The target was an HTH MarR-type domain-containing protein from Lacticaseibacillus; the sequence used may be a single domain of it. Its site comprised helical surfaces, a short stretch of strand and the adjoining loops, and the binder was a nanobody.

Target: MKKSIIRAMASADEFSRHIHSVPNTPLNATQLDILFNIASSVDAIRPSELAARMNVARPIITKGAAPLIDLGYLSKVPDANDGRSFTYAITRSGESLTAGLLGQQYYQNMDKLFEVLGKKKLNKLTRLLDEANAALR

Starting nanobody: QVQLVESGGGLVQAGGSLRLSCGASGTTDNIFVMGWYRQASGKQRELVASISSFGITYYADSVKGRFTISRDNAKNTVYLQMNSLKPEDTAVYYCKARRFRGSTREKYWGQGTQVTVSS

All structures and binding outcomes described here came from computation, not experiment. Residues are numbered sequentially along each chain, not by an antibody scheme. Each mutant was made from the current lead and compared with it, beginning with the starting nanobody.

## Mutant 1: S50M

In the binder's CDR2, Ser50 formed a hydrogen bond with the backbone of target Ser40. S50M ranked far worse, and the model could not place it reliably on the target. Methionine is longer and has no hydroxyl, so the loss of a short polar contact was a plausible cause.

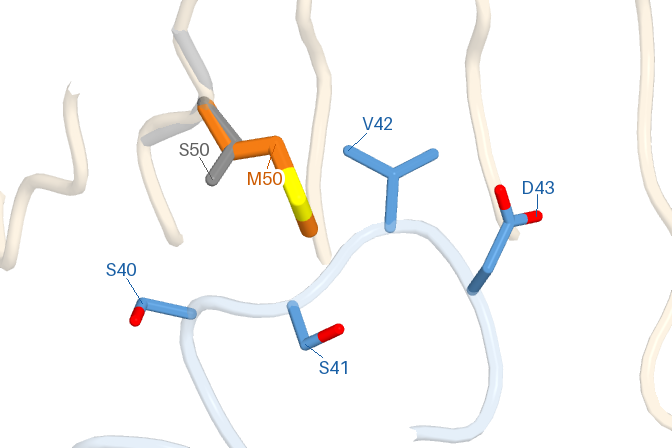
S50M near target Ser40 and Val42, with the old side chain in gray, the new one in orange and target residues in blue. These views use one predicted model apiece and draw its polar contacts as dashes; the text follows the consensus of the predictions, so the two can differ.

## Mutant 2: S52D

This replacement changed Ser52 of CDR2, which rested against target Ser40. By the model, the mutant was far less likely to bind, and no dependable pose emerged. The added negative charge may have been unwelcome near target Glu95, which already bonded to the binder's neighboring Ser53.

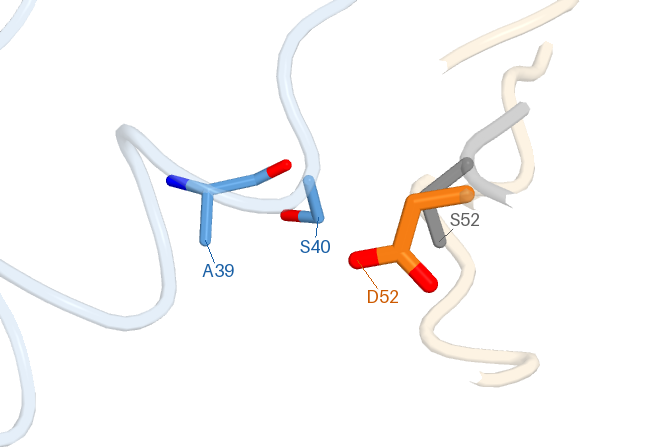
S52D beside target Ala39 and Ser40.

## Mutant 3: S52F and G102P

S52F altered the same contact with target Ser40, while G102P replaced a CDR3 glycine whose backbone hydrogen-bonded to target Arg92. The pair ranked far worse and had no well-defined position on the target. Phenylalanine offers no polar group and proline constrains the backbone, but their effects could not be separated.

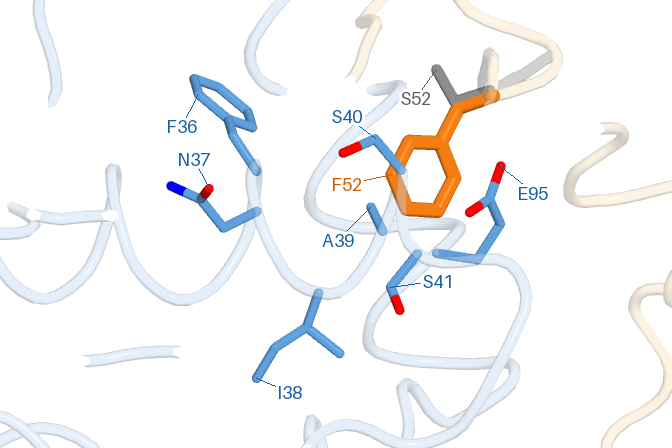
S52F near target Ala39, Ser40 and Glu95.

## Mutant 4: F32R

Phe32 of CDR1 lay against target Ile90 and Glu95. With F32R, binding became far less likely by the model, and the pose was uncertain. Although arginine could in principle pair with Glu95, it probably substituted poorly for the ring's nonpolar surface and may have been repelled by target Arg92.

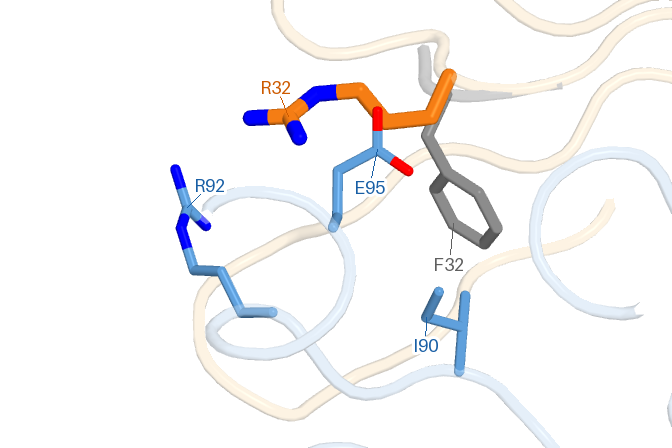
F32R with target Ile90, Arg92 and Glu95.

## Mutant 5: T57N and G102Q

Thr57 of CDR2 only grazed target Ser40, and the backbone of binder Gly102 bonded to target Arg92. Replacing both gave a mutant that ranked far worse, with no trustworthy pose. Glutamine may have disfavored a loop shape available to glycine, though a contribution from T57N could not be excluded.

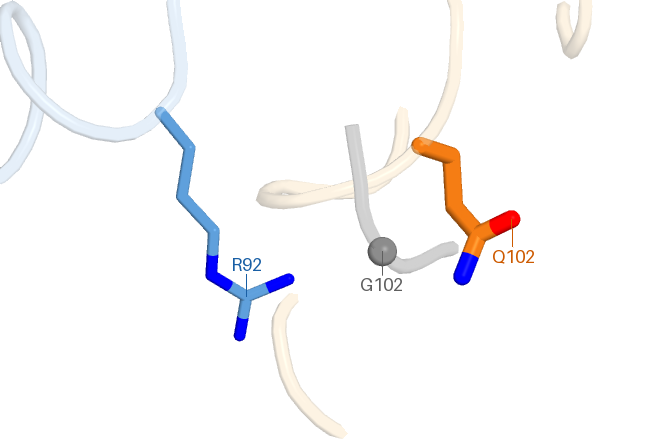
G102Q beside target Arg92.

## Mutant 6: T57L and K96Q

T57L changed the marginal contact with target Ser40, and K96Q replaced a CDR3 lysine that lay against target Val42 and formed a salt bridge with Asp43. The model judged this mutant far less likely to bind and did not settle on a pose. Neutral glutamine cannot form that salt bridge, a reasonable explanation, although neither replacement was tested alone.

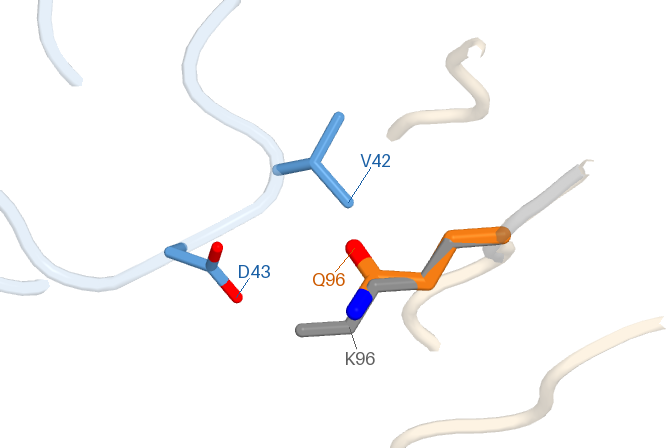
K96Q with target Val42 and Asp43.

## Mutant 7: F100G

The ring of Phe100 in CDR3 spanned target Ile90, Thr91, Arg92 and Glu95. F100G ranked far below the current lead and could not be positioned with confidence. Removing the side chain presumably left this broad patch uncovered and may also have loosened the loop.

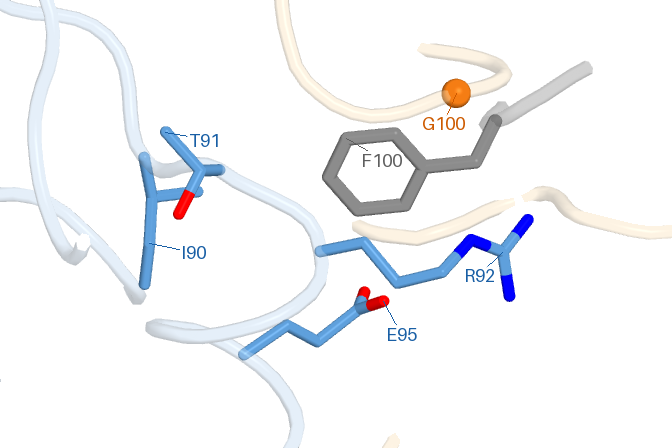
F100G facing target Ile90, Thr91, Arg92 and Glu95.

## Mutant 8: R105F

Arg105 of CDR3 leaned on target Ala89 and hydrogen-bonded to Ser75 and the backbone of Ile90. A far worse ranking followed its replacement by phenylalanine, and no reliable complex was predicted. The rigid, nonpolar ring probably could not reproduce arginine's reach or its hydrogen bonds.

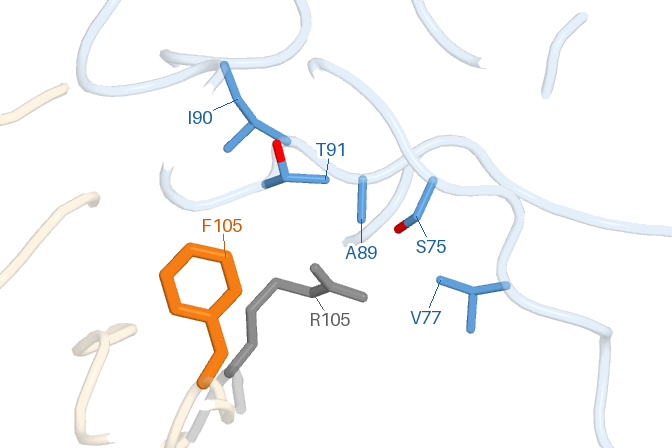
R105F near target Ser75, Ala89 and Ile90.

## Mutant 9: S50R

S50R again replaced the CDR2 serine bonded to the backbone of target Ser40. This mutant was far less likely to bind, by the model, and its placement was unresolved. Arginine can donate hydrogen bonds, so the result suggested that the position needed a compact side chain as well as a polar one.

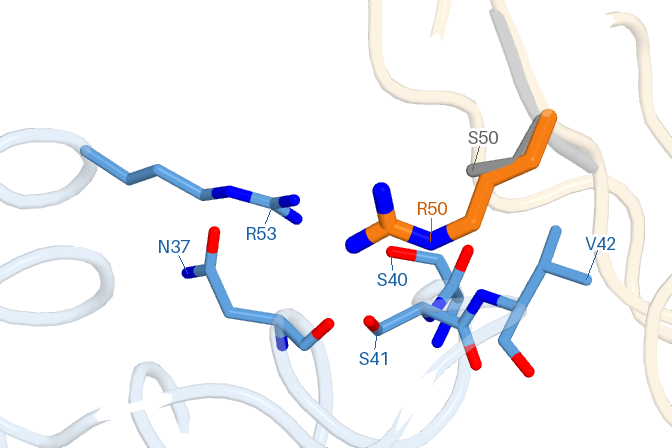
S50R near target Ser40, Val42 and Arg53.

## Mutant 10: V33Y and S50G

V33Y enlarged a CDR1 residue that touched target Val42, and S50G removed the hydroxyl at the binder's contact with the target Ser40 backbone. Together they ranked far worse, without a convincing pose. Tyrosine may have crowded the target loop, or glycine may have forfeited a needed hydrogen bond; the pairing left both possibilities open.

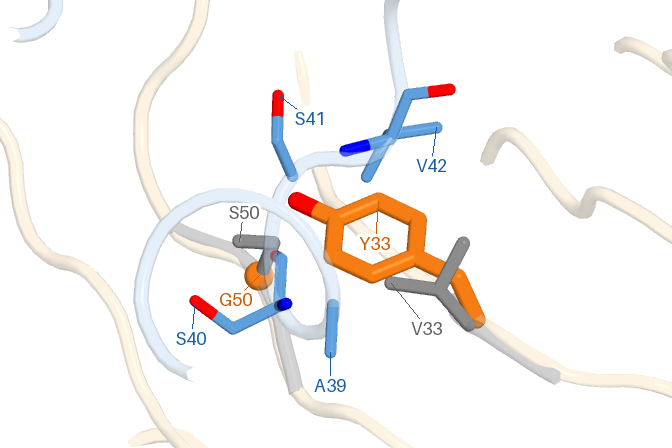
V33Y and S50G beside target Ala39, Ser40, Ser41 and Val42.

## Mutant 11: G102Y

Binder Gly102, with its backbone bond to target Arg92, was here replaced alone. G102Y ranked worse than the current lead. The pose shifted, and Tyr102 settled against target Ala89 instead. Binder Ile56 gained contact with target Thr98, and binder Arg98 bonded to the backbone of target Ser41 and Asp43. However, binder Asn30 lost its bond to Arg92, and Phe32 left Ile90 and Glu95. The tyrosine apparently could not be accommodated without giving up these CDR1 contacts.

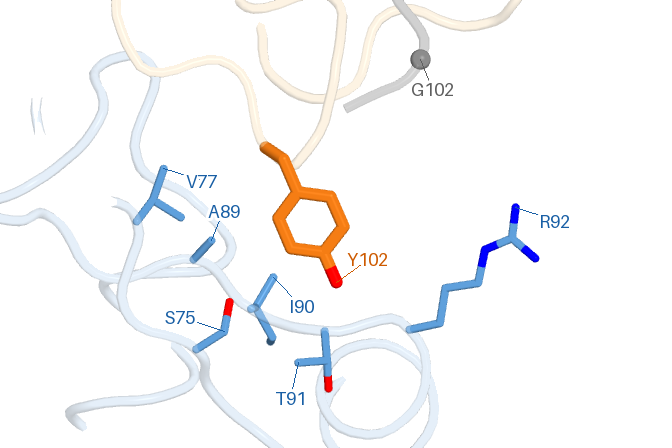
G102Y near target Ala89, Ile90 and Arg92.

## Mutant 12: S52H

S52H placed an imidazole ring where the CDR2 serine had touched target Ser40. By the model, the mutant was more likely to bind, and it became the current lead. His52 kept the Ser40 contact, extended it to Ala39 and hydrogen-bonded to target Glu95. The bonds from binder Ser53 to Glu95 and from Asn30 to Arg92 were lost. Histidine probably suited the position because it both filled space and donated a hydrogen bond to the acid, a combination that neither aspartate nor phenylalanine offered.

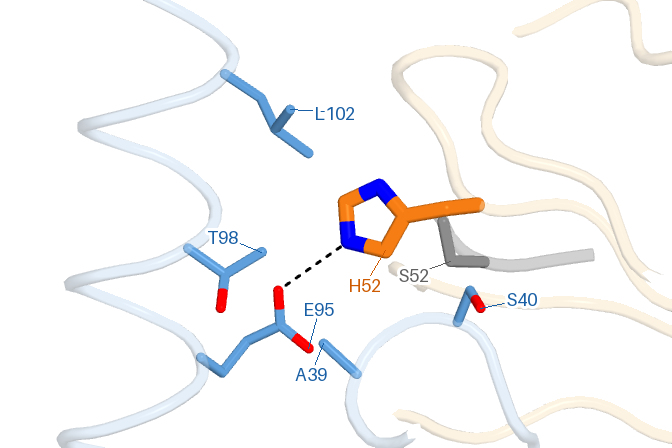
S52H with target Ala39, Ser40 and Glu95.

## Mutant 13: F100R and R105M

In the lead carrying S52H, Phe100 still covered target Ile90, Thr91, Arg92 and Glu95, while binder Arg105 rested on Ile90. Replacing both CDR3 residues made binding far less likely by the model, which found no credible pose. Loss of the aromatic ring would agree with the F100G result, and Arg100 may have repelled target Arg92, but R105M could also have contributed.

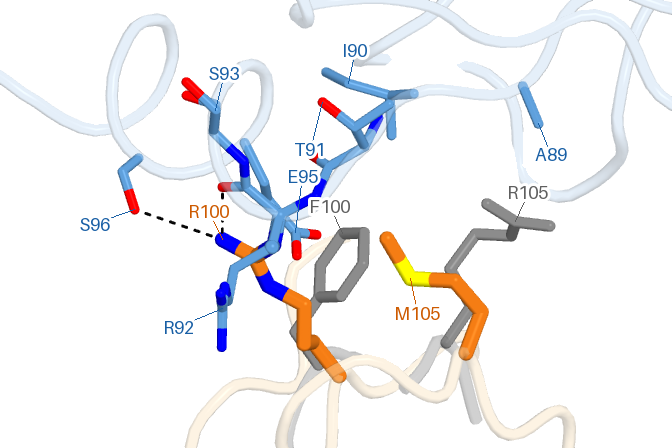
F100R and R105M near target Ala89, Ile90, Arg92 and Glu95.

## Mutant 14: I56L and Y58H

In CDR2, Ile56 contacted target Phe36, Ser40 and Leu102, and Tyr58 lay along target Arg53. The double replacement ranked better and was carried forward, together with S52H, as the current lead. Leu56 retained Phe36 and Leu102 but no longer touched Ser40, while His58 stayed against Arg53. Leucine may have fitted the hydrophobic pair more comfortably, but the contacts did not clearly explain the gain, and neither replacement could be credited alone.

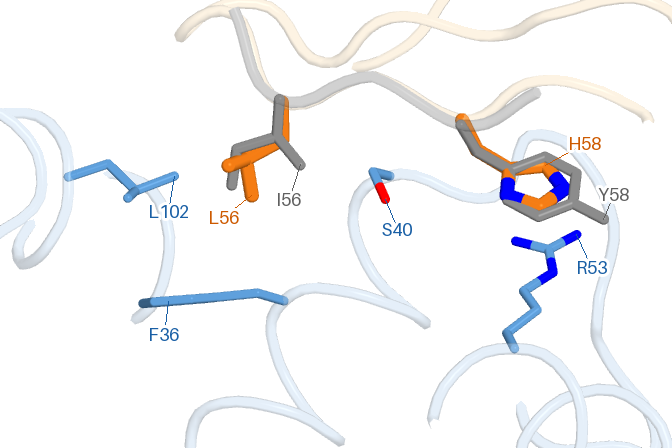
I56L and Y58H with target Phe36, Ser40, Arg53 and Leu102.

## Mutant 15: R101S and S103E

Within CDR3, Arg101 had no consistent target contact, and Ser103 only brushed target Arg92. The ranking was essentially unchanged by the two replacements, so the current lead was kept. Ser101 likewise made no lasting contact, and Glu103 lay against Arg92 without a predicted salt bridge. Both positions were probably peripheral to the interface.

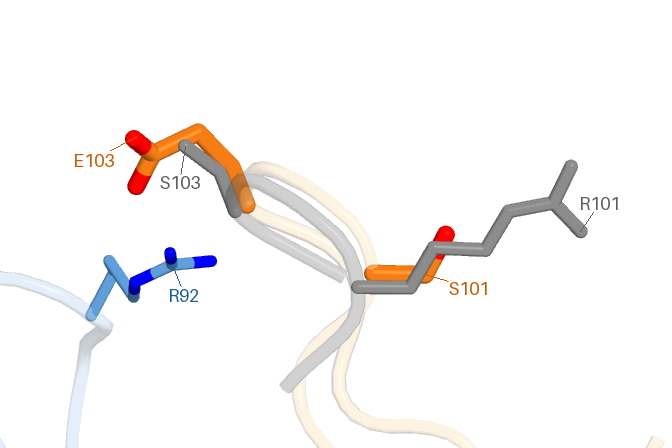
R101S and S103E, with target Arg92.

## Mutant 16: K107F

Lys107 of CDR3 did not consistently touch the target. K107F was about as likely to bind as the current lead, by the model, and was not retained. Phe107 reached target Val42, while binder Arg98 lost its contacts there and bonded to the backbone of target Ala39. Binder Phe32 exchanged Ile90 for Arg92, and Leu56 gained contact with Ser40. The gains and losses appeared to cancel.

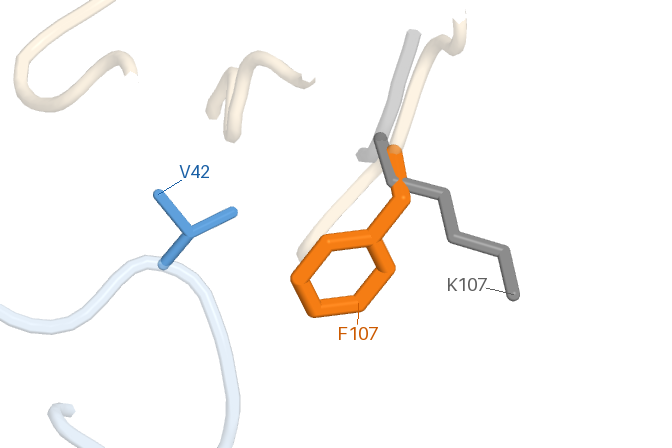
K107F beside target Val42.

## Final design and target preferences

The best design was mutant 14, carrying S52H, I56L and Y58H, all in CDR2. It ranked far better than the starting nanobody, although its interface was predicted with only moderate confidence.

Final nanobody: QVQLVESGGGLVQAGGSLRLSCGASGTTDNIFVMGWYRQASGKQRELVASIHSFGLTHYADSVKGRFTISRDNAKNTVYLQMNSLKPEDTAVYYCKARRFRGSTREKYWGQGTQVTVSS

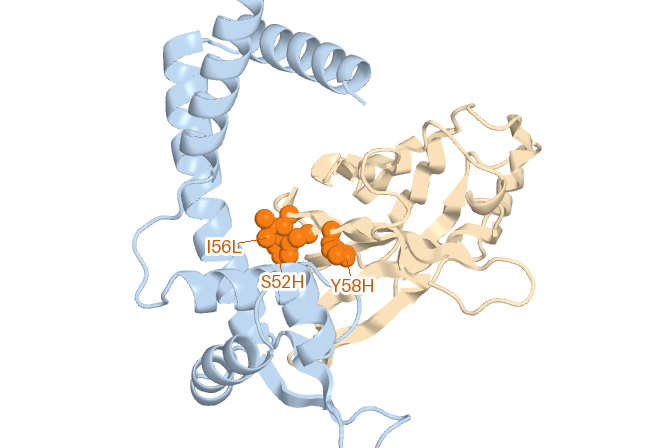
The final complex, with the target in pale blue, the binder in pale orange and side chains differing from the start as orange spheres.

Around the target's Ser40 to Asp43 stretch, the predictions favored a small hydroxyl at binder position 50 and histidine at 52, bridging Ala39 and Ser40 to Glu95. Binder Val33 and framework Tyr37 covered Val42, while Tyr37, Lys96 and Arg98 supplied polar or positive partners for Asp43, although none of these four was varied alone.

Elsewhere, the predictions favored aromatic rings at binder positions 32 and 100 against target Ile90 and Glu95, with glycine at 102 beside Arg92. Binder Phe54 and Leu56 provided hydrophobic cover for target Leu102, and Leu56, which also touched Phe36, was favored in combination with His58 against Arg53.

The predictions argued against long side chains at binder position 50, an acid at 52, loss of either ring at 32 or 100, a bulky residue at 102 and phenylalanine in place of Arg105. Added contacts from positions 103 and 107 brought no predicted benefit.